User: The target is a TetR/AcrR family transcriptional regulator C-terminal domain-containing protein from Pseudomonas.

Target sequence: AGCQQSFAPQALLEGVEGSVEDQLMAVGTSLLRTLLRPDVSSIEAMVMADKTSHNALSKRHYEAGAAHVIADIDALLRQLHAKALLNVPDPLQAARLFAALFKGSDLLMIARFDQARAEDEIESYCRSAVAMFIAAHGRSDHAG

Starting minibinder: SLEDMTVDELMKKAKELYEKAYKIDPDNEKVIKIKEIIDYLEEKGLDERTARLNLTFVIELLEIFIKENSQ

Here is the predicted structure of the unmutated complex.
């Protein structure tokens, strides 16, 4: 019970049922909504601007946030690959790239001056990002 | 350590450190922004996981500020 639940990202995987597209949309929208929170984005900006901690603060920030997110996505992609629903020969790298689709979004910059606009565009942005990701990792199990 | 503290204890510590930082330089951009984050978390901080994470970093940022700007 505890071991299997410790690998399941509650926030990222809540409601993660259905098609590959449905599951990746749930993860992507949850991640992007989290990244758009003013408290989250402001803390990140201050951590990135810190020049005095010899990277200790950045390391802890990465370990507390992005590393967990990437590990959770890695676990999901391994499951989808094992089920032949995606072709993900390097799930860790794919997880890093998937997370980057949301972390690299200009919506995070837009939110600095128009939070409501950024939030309104989450669904559309995520649909496009997920579609691109699936296209890059498409697996056909229809050969048989 | 911060890992063993409740959200309420982290909030209390963050506010204590904020007061020290405020006395050092009340017009500092980082100090002002940290106050805004603390207020936001207090107003809307029912999500324990995110509140713990953000308060931990607020505390660390304040400790760095105080160390760098203490006399």
């Amino acid at each position: 019970a505890g071991c299997q639940q410790s690998f399941a990202p509650q926030a990222l995987l809540e409601g993660v049922e259905g098609s590959v597209e449905d599951q990746l949309m749930a993860v992507g929208t949850s991640l992007l909504r989290t990244l758009l929170r003013p408290d989250v984005s402001s803390i990140e900006a201050m951590v990135m601007a810190d020049k005095t901690s010899h990277n200790a603060l950045s390391k802890r920030h990465y370990e507390a946030g992005a590393a967990h997110v990437i590990a959770d996505i890695d676990a999901l992609l391994r499951q989808l690959h094992a089920k032949a629903l995606l072709n993900v020969p390097d799930p860790l790298q794919a997880a890093r790239l998937f997370a980057a689709l949301f972390k690299g979004s200009d919506l995070l910059m837009i939110a600095r001056f128009d939070q409501a606009r950024a939030e309104d565009e989450i669904e559309s942005y995520c649909r496009s990002a997920v579609a691109m990701f699936i296209a890059a990792h498409g697996r056909s199990d229809h050969a048989g | 350590s911060l890992e063993d503290m409740t959200v309420d204890e982290l909030m209390k510590k963050a506010k204590e450190l904020y007061e020290k930082a405020y006395k050092i330089d009340p017009d500092n951009e980082k100090v002002i922004k940290i106050k805004e984050i603390i207020d936001y978390l207090e107003e809307k901080g029912l999500d324990e996981r995110t509140a713990r994470l953000n308060l931990t970093f607020v505390i660390e940022l304040l400790e760095i500020f105080i160390k760098e700007n203490s006399q």

All structures and binding effects here are computed, with nothing measured experimentally.

The starting binder has no reliable pose to read contacts from. Can Ser1Gly/Thr50Ser be regarded as beneficial for engaging the target?

Reply: No, it is predicted to be inconsequential. The binder still finds no convincing placement, so the starting design remains the incumbent.

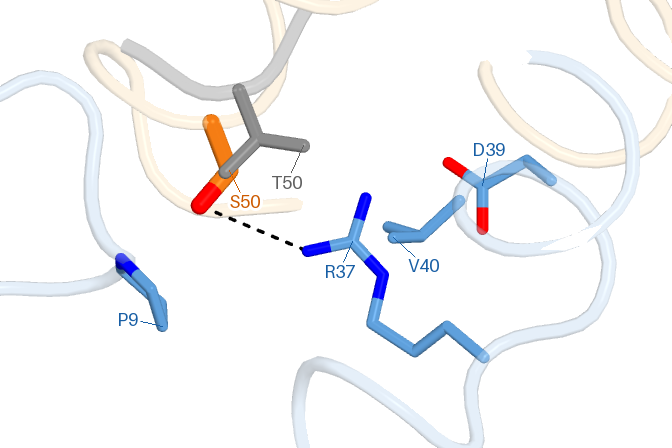
Thr50Ser near target Arg37 and Asp39, with the old side chain gray, the new one orange and target residues blue. Here and below, any dashes link polar atoms that lie close in one sampled model; some don't hold up in repeat predictions, and the text doesn't count them.

User: Binder Lys33 and Glu68 likewise have no assignable partners. Does Lys33Ala/Glu68Ile compromise binding relative to the incumbent?

Reply: Yes, the prediction is worse. With the pose still uncertain, contacts cannot explain why.

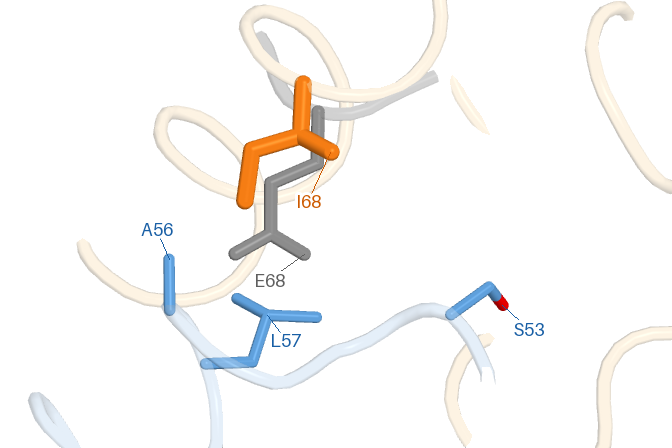
Glu68Ile near target Ala56 and Leu57, with the old binder laid onto the new pose.

User: How would you describe the impact of Leu41Phe/Ala51Thr, again at binder positions without known partners?

Reply: Strongly positive, by prediction, and this becomes the incumbent. A well-defined pose appears, with binder Phe41 against target Asp39 and Thr51 making no lasting contact. The broad ring may help seat the binder's second helix, though neither swap is tested alone.

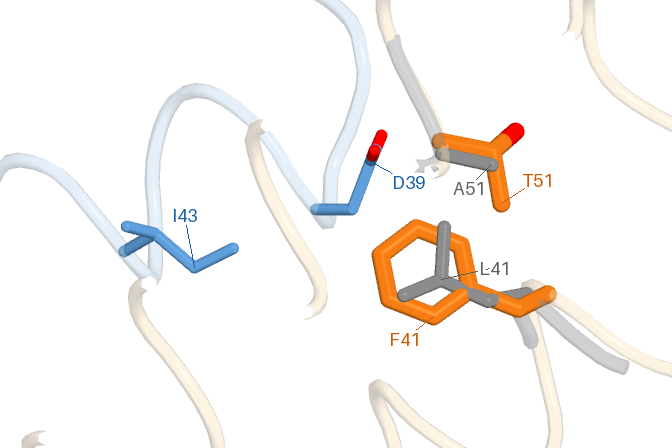
Leu41Phe/Ala51Thr with target Asp39 and Ile43.

User: Binder Phe57 nestles among target Ile43, Leu57, Arg60 and His61. Binder Glu60 touches that leucine and forms a salt bridge with the arginine, while Thr56 has no steady partner. Is Thr56Val/Phe57Ser/Glu60Met beneficial?

Reply: No, it is predicted to be detrimental. Binder Ser57 only hydrogen-bonds to target His61, Met60 lies against target Leu57 and Arg60 without a salt bridge, and Val56 grazes that arginine. Losing both aromatic packing and a charge pair probably costs more than these contacts repay.

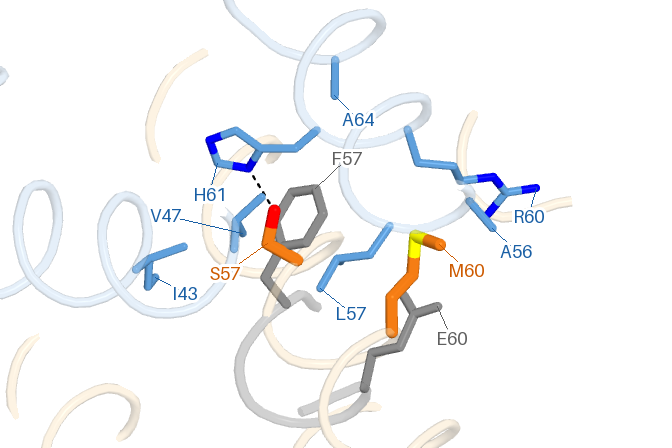
Phe57Ser/Glu60Met with target Ile43, Leu57, Arg60 and His61.

User: Binder Phe41 rests on target Asp39, and binder Asp47 pairs with target Arg37. Does Phe41Lys/Asp47Leu compromise binding?

Reply: Yes, in the model it does. Binder Lys41 forms a salt bridge with target Asp39 but sits near the positive Arg37, which Leu47 cannot pair with. Trading an acid for a base beside that arginine is a plausible cause.

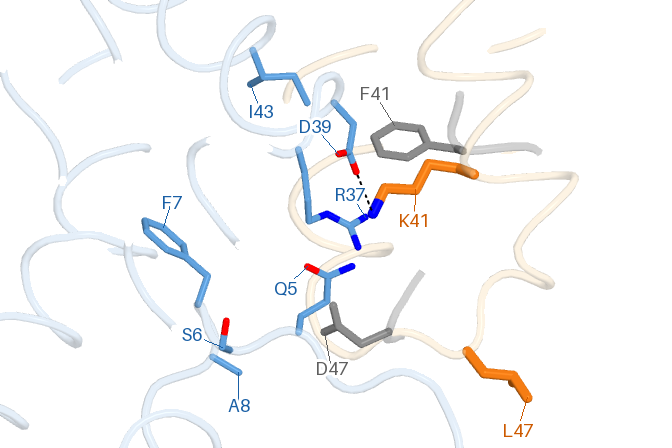
Phe41Lys/Asp47Leu with target Arg37 and Asp39.

User: Binder Asp4, Tyr22 and Glu48 make no steady target contacts. What is the impact of Asp4Asn/Tyr22Lys/Glu48Asp?

Reply: The model predicts a large gain, making this the incumbent. Binder Asp48 forms a salt bridge with target Arg37, while Asn4 and Lys22 stay unengaged. Binder Phe57 also reaches target Val47. The shorter acid may position its charge better, but the credit belongs to the swaps jointly.

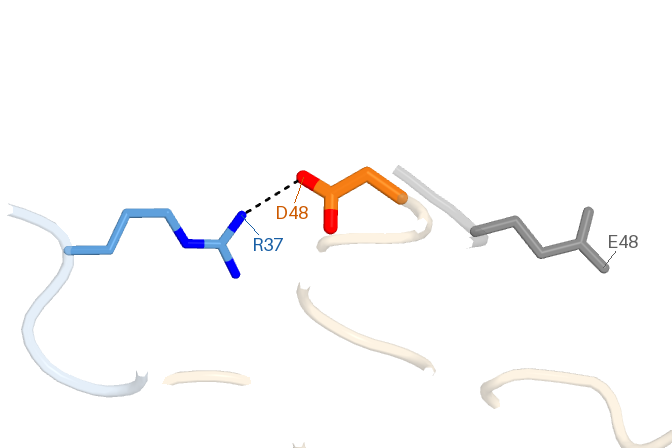
Glu48Asp with target Arg37.

User: Binder Glu3 touches target Phe7, and binder Ile34 touches target Met46. Can Glu3Gln/Ile34Leu be considered beneficial?

Reply: No, predicted binding is about the same, so the incumbent stays. Binder Leu34 preserves the hydrophobic contact with target Met46. Binder Gln3 and Arg49 both lose touch with target Phe7, suggesting that this packing matters little.

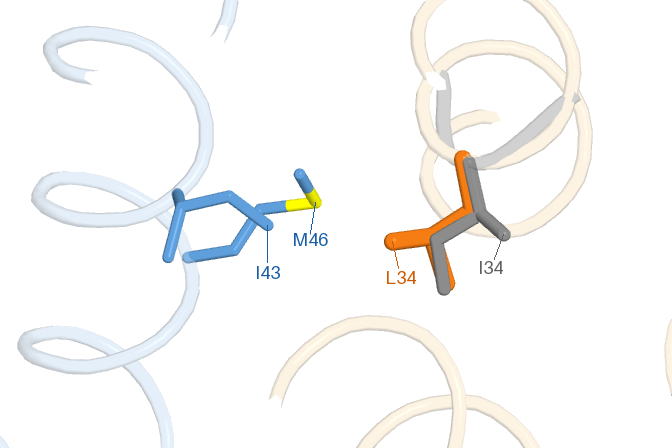
Ile34Leu with target Ile43 and Met46.

User: Binder Thr50 leans on target Arg37, and binder Phe57 sits among target Ile43, Val47, Leu57, Arg60 and His61. Binder Ile64 brushes target Asp50, Thr52 and Leu57. Does Thr50Asp/Phe57His/Ile64Thr compromise binding?

Reply: Yes, severely, according to the prediction. No dependable pose remains. Every swap adds polarity, and histidine may be a poor substitute for phenylalanine in a largely hydrophobic site, though the blame cannot be separated.

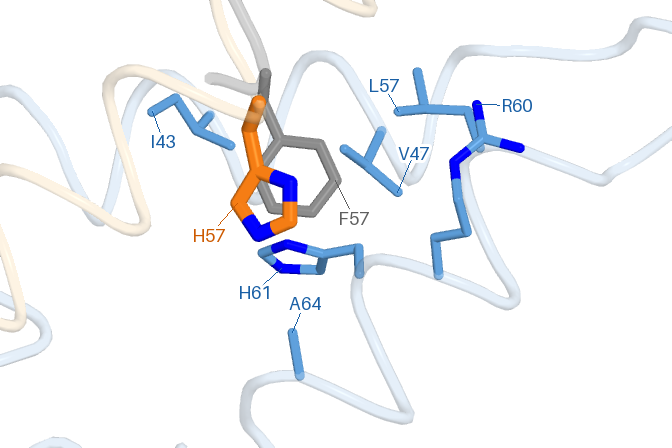
Phe57His with target Ile43, Val47, Leu57, Arg60 and His61.

User: Binder Ile34 contacts target Met46. Binder Arg49 hydrogen-bonds to the backbone of target Ser6, Phe7 and Ala8, and rests on Phe7. How would you describe the impact of Ile34Ala/Arg49Trp?

Reply: Negative, most likely, going by the model. Binder Ala34 no longer reaches the methionine, and Trp49 lies against target Ser6, Phe7 and Gly65 without those hydrogen bonds. Either loss could matter. Since leucine is tolerated at binder position 34, alanine may simply be too short.

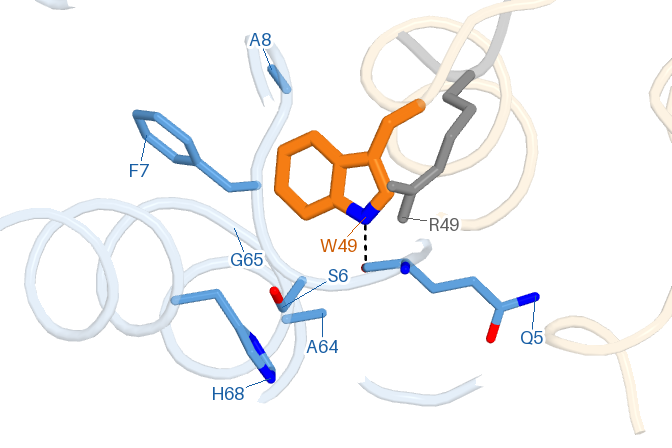
Arg49Trp with target Ser6, Phe7, Ala8 and Gly65.

User: Binder Glu60 touches target Leu57 and pairs with target Arg60, while binder Ile64 skims target Asp50, Thr52 and Leu57. Is Glu60Gln/Ile64Val beneficial?

Reply: No, the computed effect is detrimental. Both new residues contact target Leu57, but the salt bridge disappears, as does the contact between binder Phe57 and target Arg60. Glutamine has nearly glutamate's shape, so the missing charge is a reasonable suspect, although the valine could contribute.

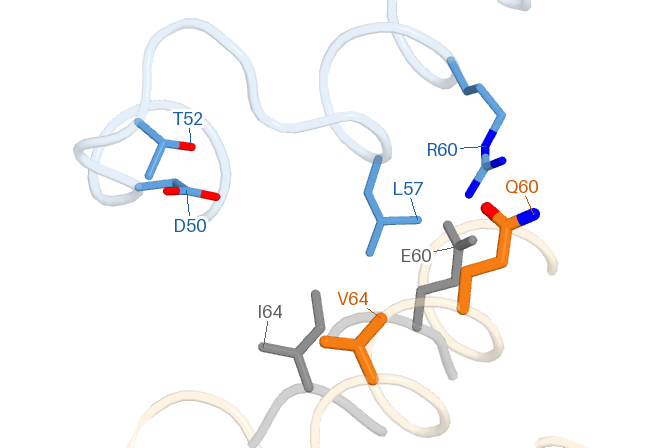
Glu60Gln/Ile64Val with target Asp50, Thr52, Leu57 and Arg60.

User: Binder Asp27 has no steady partner, and binder Val58 only grazes target Ile43. Does Asp27Asn/Val58Ala compromise binding?

Reply: No, it is a predicted improvement and becomes the incumbent. Asn27 and Ala58 engage the target no more than their predecessors. Elsewhere, binder Lys30 gains contact with target Met46, and binder Ile37 with target Asp39. The second helix may settle more closely, but the swapped residues' own contacts do not explain the gain.

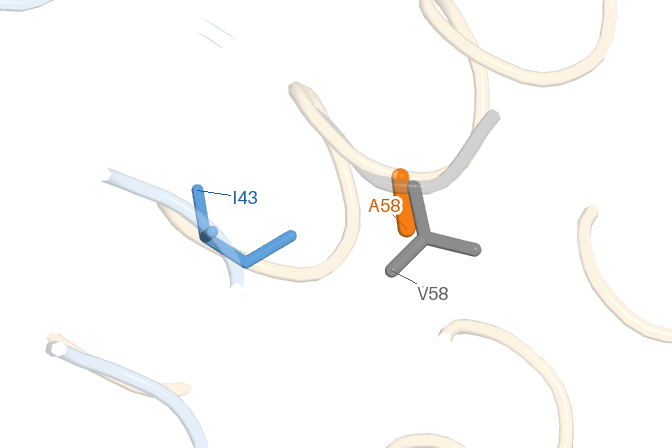
Val58Ala with target Ile43.

User: Binder Ile37 sits against target Asp39, Ser42 and Ile43. Binder Leu46 lightly touches target Arg37, and binder Arg49 now just brushes target Ala64. What is the impact of Ile37Lys/Leu46Ile/Arg49His?

Reply: Strongly negative in the prediction, with no trustworthy pose left. Of the replaced residues, Ile37 is the most engaged, so putting a charge in its snug site may be responsible. The other swaps cannot be ruled out.

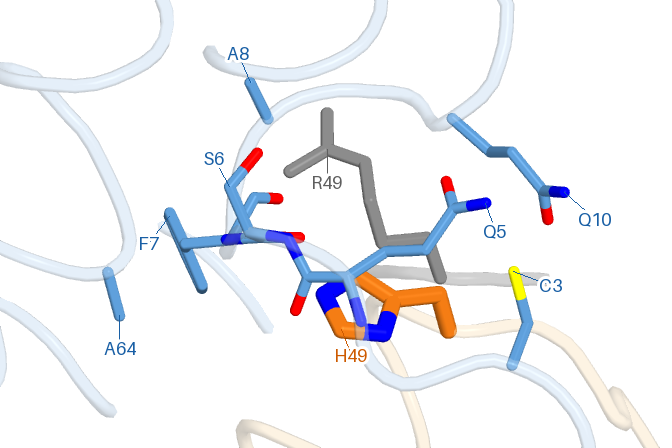
Arg49His with target Ser6, Phe7, Ala8 and Ala64.

User: Binder Thr50 rests on target Arg37, while binder Arg52 has no lasting target contact. Can Thr50Ser/Arg52Ser be regarded as beneficial?

Reply: No, it is expected to weaken binding. Binder Ser50 only skims target Ser6, Thr34 and Arg37, and Ser52 stays unengaged. Threonine's methyl group may provide useful packing, something the earlier Thr50Ser design could not reveal without a settled pose. Losing Arg52 might also affect the binder's own helix.

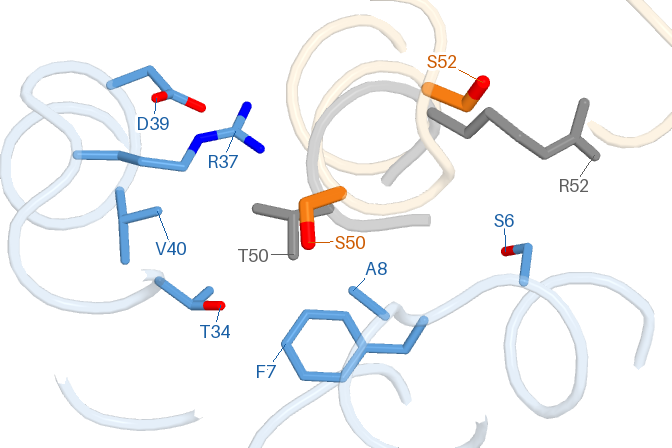
Thr50Ser/Arg52Ser with target Ser6, Thr34 and Arg37.

User: Binder Glu3 currently has no steady partner, and binder Phe41 covers target Asp39. Does Glu3Asp/Phe41Glu compromise binding?

Reply: Yes, the predicted loss is large. Asp3 stays unengaged. Binder Glu41 pairs with target Arg37 but sits near the negative Asp39, and binder Thr51 loses its hydrogen bond to that arginine. This mirrors Lys41: with opposite target charges nearby, either charge meets repulsion, which may explain why a neutral ring suits the spot.

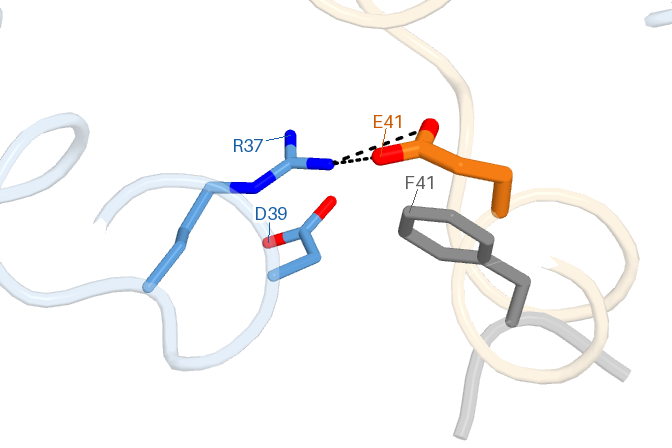
Phe41Glu with target Arg37 and Asp39.

User: Binder Leu46 grazes target Arg37, and binder Glu60 contacts target Leu57 and pairs with Arg60. How would you describe the impact of Leu46Met/Glu60Lys?

Reply: Very negative, the model suggests, and the pose becomes unreliable. Lysine would put a positive charge beside target Arg60. Repulsion there fits the declines seen with neutral replacements for binder Glu60, although each comes with other swaps.

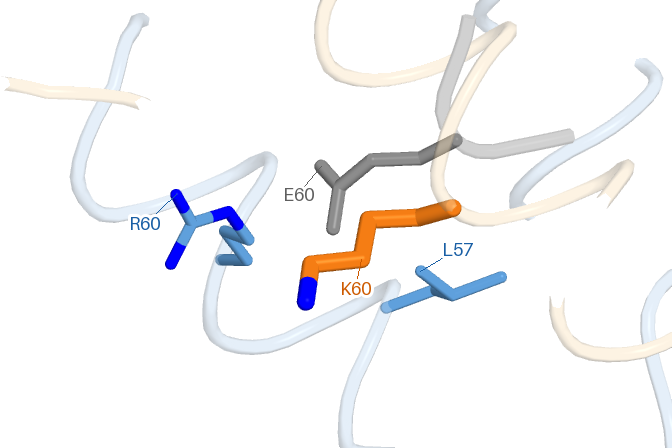
Glu60Lys with target Leu57 and Arg60.

User: Binder Ile37 fits against target Asp39, Ser42 and Ile43, and binder Thr51 hydrogen-bonds to target Arg37. Is Ile37Tyr/Thr51Ser beneficial?

Reply: No, it is predicted to be highly detrimental. Ser51 keeps the hydrogen bond, while binder Tyr37 touches target Asp39 and Ile43 but not Ser42. Binder Lys30 and Lys33 lose target Met46, and binder Phe41 loses target Asp39. The bulky ring may be prying the second helix away.

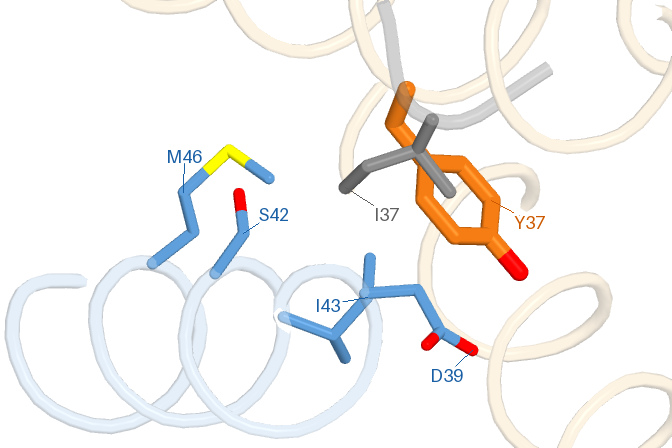
Ile37Tyr with target Asp39, Ser42, Ile43 and Met46.

User: Binder Ile37 has those same partners, and binder Phe57 lies among target Ile43, Val47, Leu57, Arg60 and His61. Does Ile37Asn/Phe57Asp compromise binding?

Reply: Yes, predicted binding falls sharply. Binder Asn37 hydrogen-bonds to target Ser42 and touches Ile43. Binder Asp57 hydrogen-bonds to target His61 and retains Ile43 and Val47, but loses Leu57 and Arg60. The new hydrogen bonds probably cannot compensate for placing polar groups against hydrophobic surface.

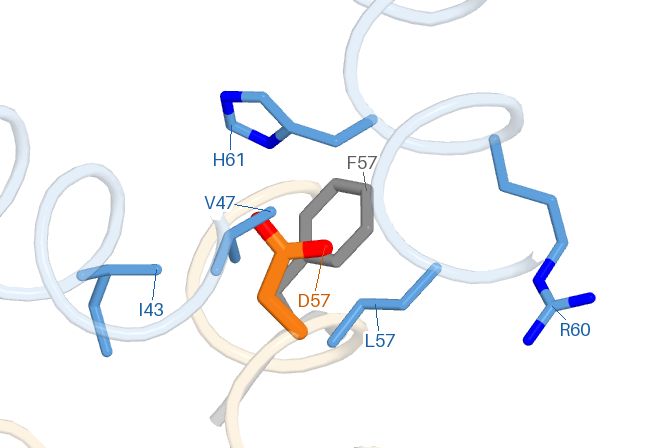
Phe57Asp with target Ile43, Val47, Leu57, Arg60 and His61.

User: Binder Tyr40 lies on target Pro38 and Asp39, and binder Leu61 on target Met46 and Leu57. What is the impact of Tyr40Asn/Leu61Asp?

Reply: Heavily negative, by prediction, with no credible pose. Asparagine lacks the flat ring that covers the proline, and aspartate would bring a charge against greasy side chains. Either could undo the interface.

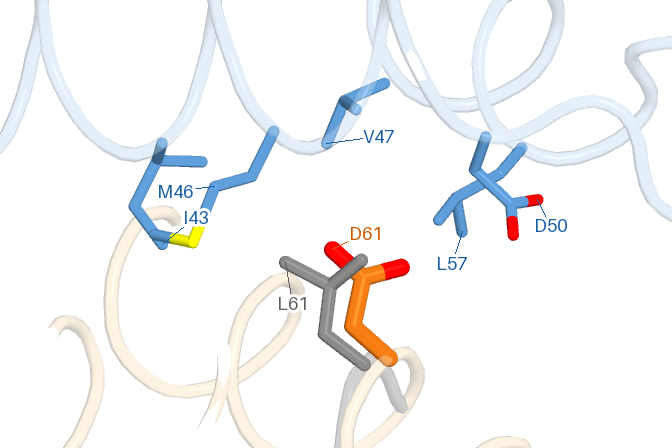
Leu61Asp with target Ile43, Met46, Val47 and Leu57, the variant laid onto the earlier design's pose.

User: Which design is best overall, and what does this target want from a binder?

Reply: The best carries Leu41Phe/Ala51Thr, Asp4Asn/Tyr22Lys/Glu48Asp and Asp27Asn/Val58Ala. It has a confidently modelled interface and is predicted to bind far better than the start.

Final sequence: SLENMTVDELMKKAKELYEKAKKIDPNNEKVIKIKEIIDYFEEKGLDDRTTRLNLTFAIELLEIFIKENSQ

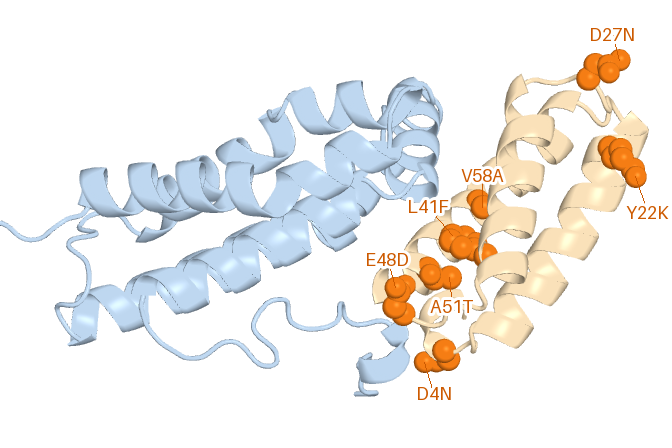
The whole final complex, with the target pale blue, the binder pale orange and side chains that differ from the start as orange spheres.

The predictions favor hydrophobic coverage of target Ile43, Met46, Val47 and Leu57 by the binder's second and third helices. That means phenylalanine at binder position 57, a compact isoleucine at 37, leucine at 61, and isoleucine or leucine at 34. Neutral rings at binder positions 40 and 41 cover the stretch around target Pro38 and Asp39.

Around that core, they favor acids facing the target's arginines: binder Asp48 for Arg37 and binder Glu60 for Arg60. Binder Thr50 and Thr51 add packing and a hydrogen bond at target Arg37, while binder Asn54 hydrogen-bonds to target Asp39.

Because the swaps come in groups, these preferences are inferences. The predictions argue against polar replacements at binder positions 37, 40, 57 and 61, a bulky ring at 37, either charge at 41, and a neutral or positive residue at 60. A new hydrogen bond or salt bridge is not expected to help much when it displaces good packing.